The target is a DUF559 domain-containing protein from bacteria, and the sequence used here may be only one domain of it. The binder is a minibinder, a small protein of 67 residues.

Target sequence: MKPYNKNLKQASRDLRNNMTDAEKLLWSRLRNKQILGLQFYRQKPILNYIVDFYCPAANLVIECDGSQHFTDDGLEVDRIRDEALMQLGLKVLRFDNGQVVGQLDDAVDQIYESLNNN

The site combines three kinds of surface. A target strand, K91 to D96, offers its exposed backbone. On one side lies a helix with D78, D82 and M86; on the other, a helix with Q99, D106, D109, Q110 and E113. The site is rich in acids, though K91 and R94 add positive charge.

Starting design: QKMRELIVRLRRKKTGLEITNTYRSTPNGGEYIRVRRSGKAPKKETRKLYREAYKLFRKELKKFLAQ

The binder's third strand (residues 30 to 37) pairs with the target strand, while its first helix (residues 47 to 58) lies along the target's Q99 to E113 helix. Every structure and every outcome below is computed; no measured affinity supports any of them, and whether these designs really bind is unknown.

The first candidate combines S25R on strand 2 with E31Y on strand 3. It is a predicted loss. In the baseline, S25 only grazes the target's M86, while E31 pairs through its backbone with L90 and V92 and lies against K91. With the replacements, the model gives no dependable placement, so new contacts cannot be read. One likely factor is that tyrosine removes a negative charge beside the target's K91.

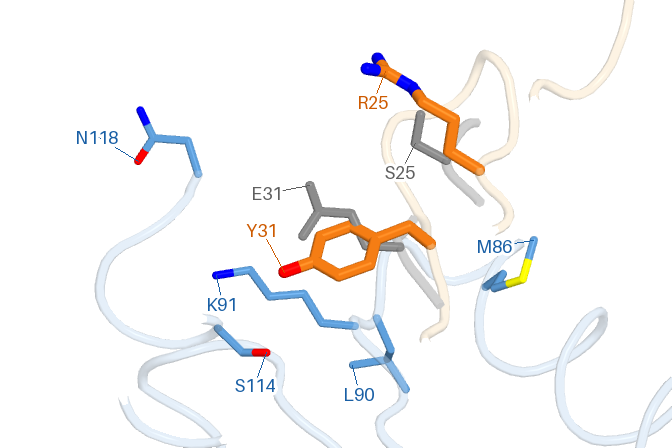
Binder replacements S25R and E31Y near target residues M86, L90 and K91, with the old side chains gray, the new ones orange and the target's residues blue. Each close-up shows one of several predicted models, with close polar atoms joined by dashes; only those that persist from model to model count as bonds in the text.

The next candidate joins S25L on strand 2 to G30A at the start of strand 3. Predicted binding is weaker. Both original residues make only light contact, S25 with M86 and G30 with M86, G89 and L90. The altered complex is not placed with confidence, and these slight contacts don't explain the loss.

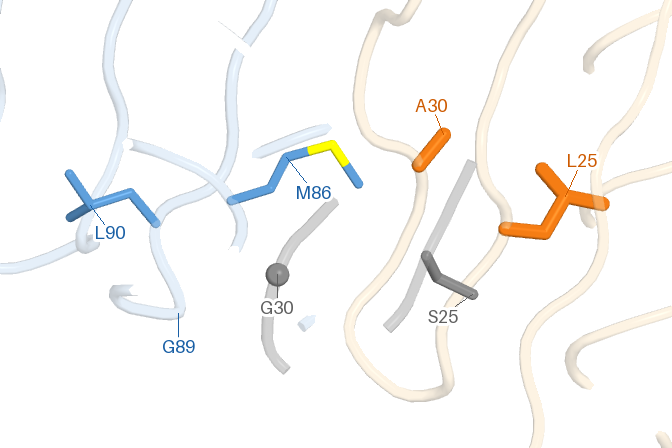
S25L and G30A laid onto the baseline's pose, near target residues M86, G89 and L90.

I33D and V35Y, both in the middle of strand 3, come next. Together they are computed to be unfavorable. I33 pairs with the backbone of V92 and R94 and rests on L93; V35 pairs with R94 and covers F95. No reliable pose emerges for the pair. Aspartate probably suits the I33 position poorly, since it sets a charge where an oily side chain met the target's L93.

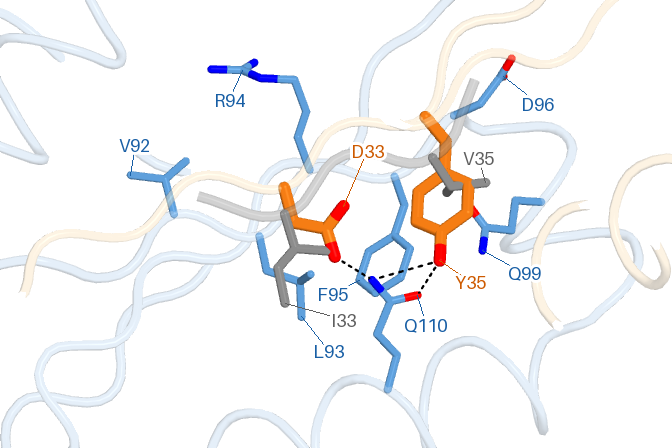
I33D and V35Y near target residues V92, L93, R94 and F95.

Another candidate carries S25K on strand 2 and Y50F on helix 1. Predicted binding is essentially unchanged, so the baseline stays. K25 grazes M86 just as S25 did. Y50 hydrogen-bonds to D96 and packs against Q99 and Q103; F50 lacks the hydroxyl and loses that bond, but still packs against D96 and Q99. The retained aromatic ring may offset the lost polar contact.

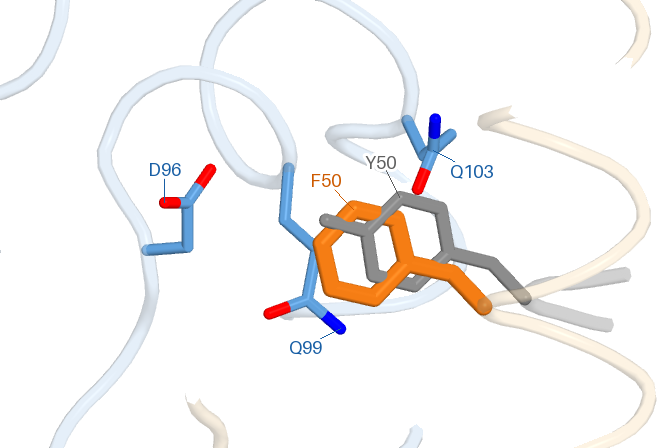
Y50F near target residues D96, Q99 and Q103.

Now three replacements arrive together: R24L on strand 2, G30S on strand 3 and R58K on helix 1. The trio is predicted to boost binding by a large margin, and all three are carried forward. L24 still only brushes M86. S30 gains a hydrogen bond to the backbone of M86 and packs on M86 and G89, where glycine had no side chain to offer. K58 keeps the salt bridge to E113 and adds one to D109. Elsewhere, N28 shifts its hydrogen bond from the backbone of Q87 to that of M86, and E31 gives up its pairing with L90. The new polar contacts plausibly help, but the trio doesn't show which replacement matters most.

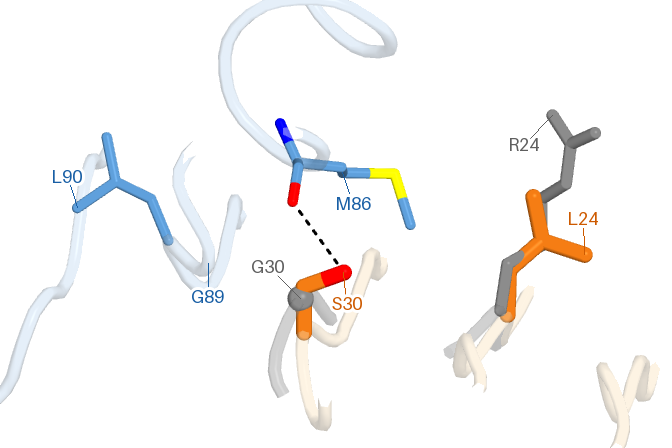
R24L and G30S near target residues M86, G89 and L90.

On this new baseline, R37A at the end of strand 3 is tried with F57L on helix 1. The result is a large predicted loss. R37 hydrogen-bonds to D96 through its own backbone, which alanine also has, and F57 only touches Q110. The modelled pose becomes unreliable, and the listed contacts don't account for so large a drop.

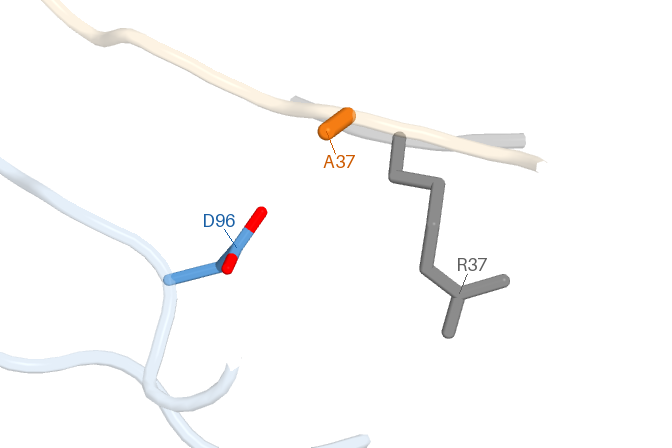
R37A near target residue D96.

Y50F returns, this time with F57V, both on helix 1. Predicted binding is far weaker. Y50 now bonds to D96 and packs on D96, G98, Q99 and Q103, while F57 still has only a light touch on Q110. The placement is no longer trustworthy. Since Y50F was neutral beside S25K, the fault may lie with F57V, the changed background or the combination; these data can't separate them.

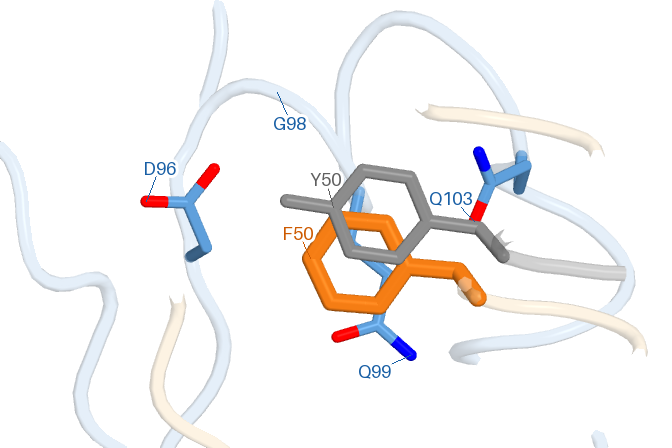
Y50F near target residues D96, G98, Q99 and Q103.

Two strand 3 positions change in the following candidate, Y32F and V35S. It is computed to be strongly unfavorable. Y32 hydrogen-bonds to D82 and packs on D82, M86 and V92; V35 pairs through its backbone with R94 and D96. The model finds no firm pose. Phenylalanine has no hydroxyl with which to keep the bond to D82, a probable part of the cost.

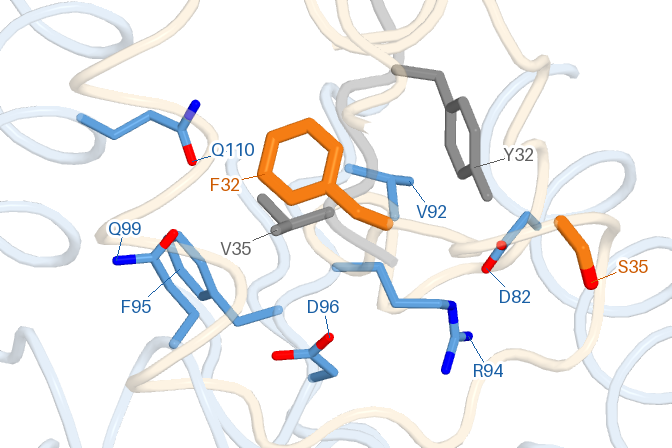
Y32F and V35S laid onto the baseline's pose, near target residues D82, V92, R94 and D96.

Y32F then appears with V35I, also on strand 3, and R51N on helix 1. This too is a large predicted loss. Besides the contacts of Y32 and V35 already described, R51 hydrogen-bonds to Q103 and forms a salt bridge with D106. No confident arrangement replaces them. Asparagine is uncharged, so the D106 salt bridge can't survive, which may add to the harm.

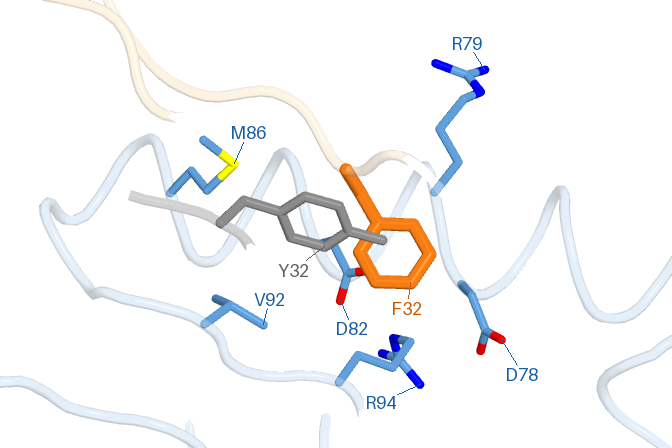
Y32F laid onto the baseline's pose, near target residues D78, D82, M86 and V92.

The next set is N28L, in the loop before strand 3, plus Y32R and R34W within that strand. It is predicted to diminish binding greatly. N28 bonds to the backbone of M86, Y32 engages D82, and R34 forms salt bridges with D65 and D78 despite the like charge of the target's R94 nearby. The new complex has no settled placement. Tryptophan can't replace arginine's charge opposite those two acids, a plausible contributor.

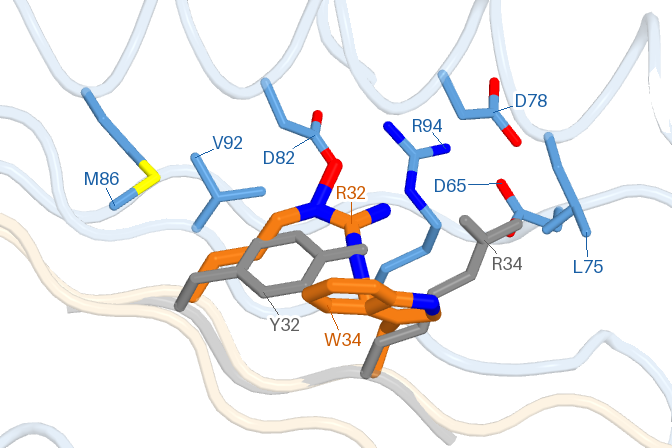
Y32R and R34W near target residues D65, D78, D82 and V92.

R36Q at the end of strand 3 is combined with R47E and K48Q at the start of helix 1. Predicted binding is weaker. Here the pose holds. Q36 loses R36's packing on L75, yet E47 keeps its packing on G102 and its backbone hydrogen bond to Q103, and Q48 touches Q103 as K48 did. R37 loses its backbone bond to D96. The three replacements strip away positive charge, which probably suits an acid-rich surface less well.

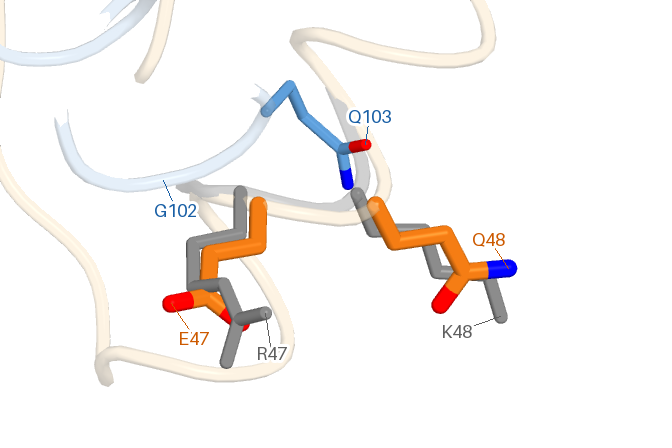
R47E and K48Q near target residues G102 and Q103.

Strand 2 is the setting for N21W and T26L. The pair is a predicted gain, and both join the baseline. N21 had no steady contact; W21 packs on Q99. T26 only brushed M86; L26 packs on it, and neighboring L24 now does so too. R36 loses its packing on L75, and K58 its packing on E113. The larger nonpolar side chains likely bury more surface, though their separate shares are unknown.

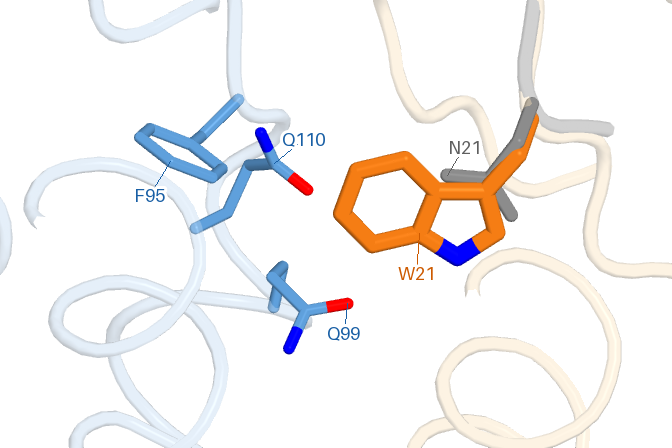
N21W near target residues F95, Q99 and Q110.

Against this updated baseline come E31K and Y32H on strand 3 with K58E on helix 1. Predicted binding falls sharply. E31 pairs with V92, Y32 holds D82, M86 and V92, and K58 forms a salt bridge with D109. No dependable pose remains. Glutamate at 58 would set a negative charge near the target's negative D109, a likely source of repulsion.

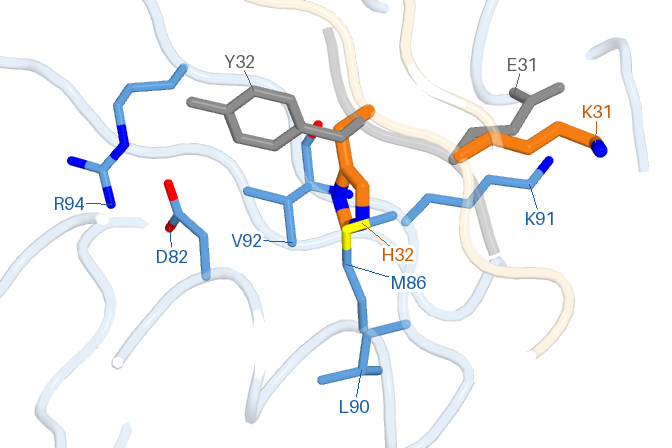
E31K and Y32H laid onto the baseline's pose, near target residues D82, M86, K91 and V92.

W21F on strand 2, E31Q on strand 3 and Y54Q on helix 1 make up the following candidate. It is a large predicted loss. W21 packs on Q99; Y54 packs on D106, D109 and Q110, bonding to D109 and to the backbone of Q110. The model can't place the altered complex securely. Glutamine lacks the aromatic ring of Y54, so lost packing there may contribute.

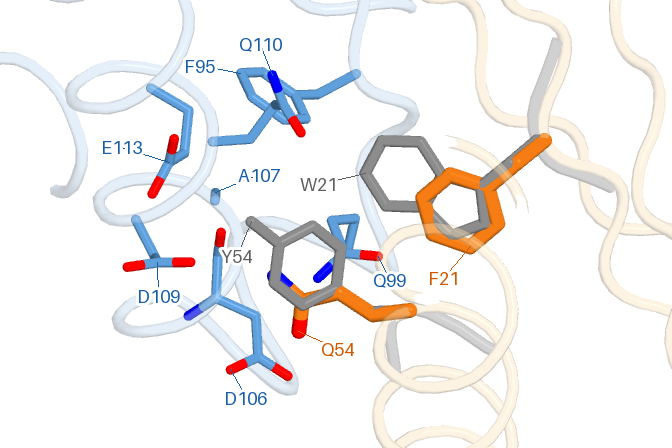
W21F and Y54Q laid onto the baseline's pose, near target residues Q99, D106, D109 and Q110.

E31D on strand 3 is next paired with Y54R on helix 1. The combination is computed to be unfavorable, though less severely. D31 keeps the pairing with V92 and packs on K91. R54 gains a salt bridge with E113 and a hydrogen bond to Q110, but loses the bond to D109 and the one to Q110's backbone. Meanwhile R51 loses its salt bridge with D106. The new charge pair apparently doesn't repay what is lost.

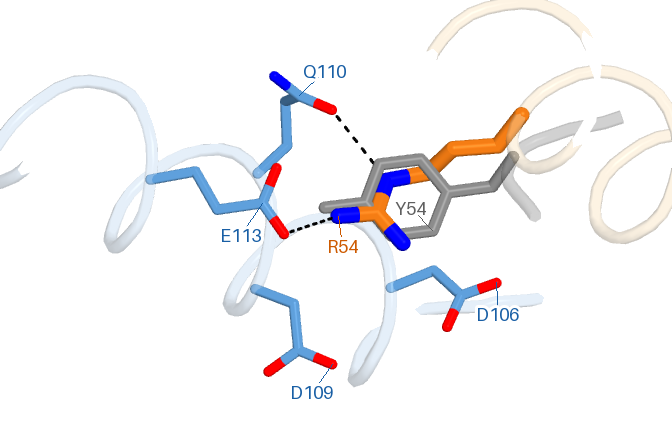
Y54R near target residues D106, D109, Q110 and E113.

Helix 1 takes both replacements in the next candidate, Y54F and K58G. It is predicted to diminish binding greatly. Y54 supplies hydrogen bonds as well as packing, and K58 supplies the salt bridge with D109. No firm pose is recovered. Phenylalanine lacks the hydroxyl and glycine lacks the charge, so both polar links are probably lost.

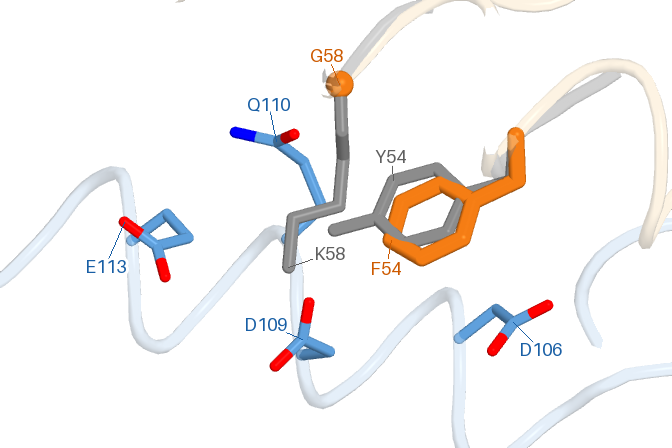
Y54F and K58G laid onto the baseline's pose, near target residues D106, D109, Q110 and E113.

L26Y on strand 2, Y32H on strand 3 and R51D on helix 1 are then tried together. Predicted binding is far weaker. L26 packs on M86, Y32 bonds to D82, and R51 pairs with D106. The resulting placement is too uncertain to read. Aspartate at 51 reverses the charge facing D106, turning attraction into likely repulsion.

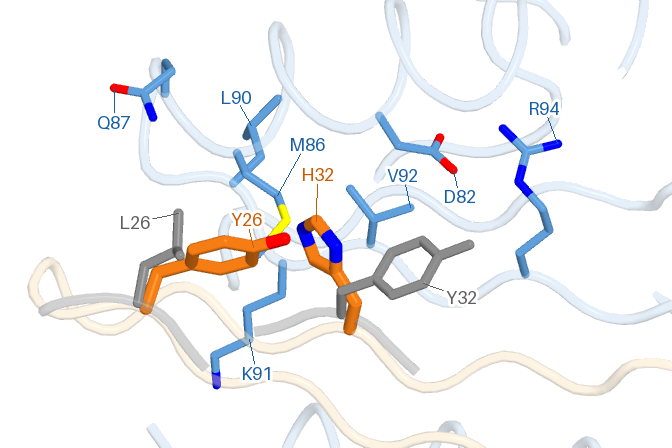
L26Y and Y32H laid onto the baseline's pose, near target residues D82, M86 and V92.

N28L in the loop, V35M on strand 3 and Y50Q on helix 1 form one more candidate. This is a large predicted loss. N28 bonds to the backbone of M86, V35 pairs with R94 and D96 while packing on F95 and Q99, and Y50 bonds to D96 amid broad packing. None of this is confidently retained. Leucine's side chain can't make N28's hydrogen bond, a plausible part of the cost.

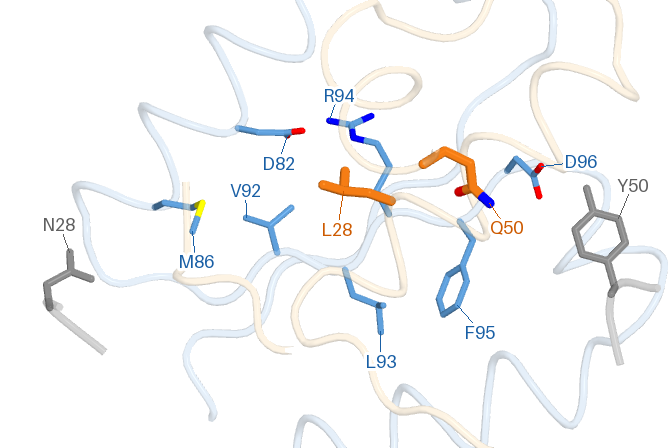
N28L and Y50Q laid onto the baseline's pose, near target residues D82, M86, V92 and D96.

That leaves the baseline as the overall best: the starting design with N21W, R24L, T26L, G30S and R58K. Its predicted binding is far stronger than the start's, and its modelled interface is confident.

Final design: QKMRELIVRLRRKKTGLEITWTYLSLPNGSEYIRVRRSGKAPKKETRKLYREAYKLFKKELKKFLAQ

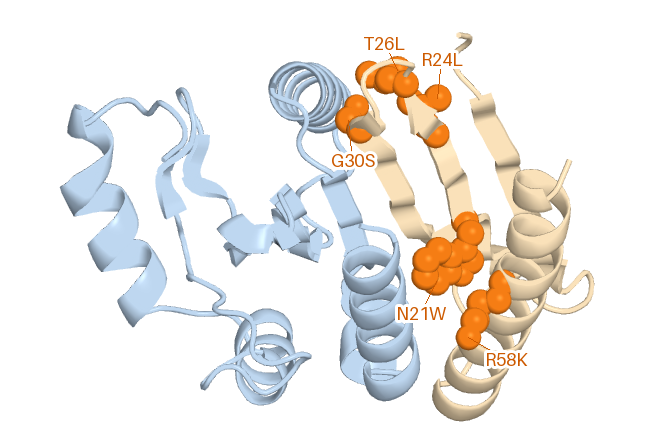
The whole final complex, with the target pale blue, the binder pale orange and the side chains that differ from the start shown as orange spheres.

For this target, the predictions favor a binder strand that pairs with V92, R94 and D96, flanked by side chains matched to each neighboring surface. Around M86, they favor leucine at 24 and 26, serine at 30 and asparagine at 28, which together supply nonpolar cover and hydrogen bonds. Tryptophan at 21 adds packing on Q99. Within the strand, isoleucine at 33 and valine at 35 suit L93 and F95, Y32 serves D82 and M86, and R34 answers D65 and D78.

Along the helix, the predictions favor positive charge at 51 and 58, facing D106 and D109, and tyrosine at 54, which both packs and hydrogen-bonds. Tyrosine at 50 also fits well, though phenylalanine there was neutral in one setting and part of a large loss in another.

What they disfavor is negative charge facing the target's acids, a charge against L93, and the loss of polar groups at 28 and 32. These cautions remain tentative, because every candidate changed at least two residues and no replacement was tested alone.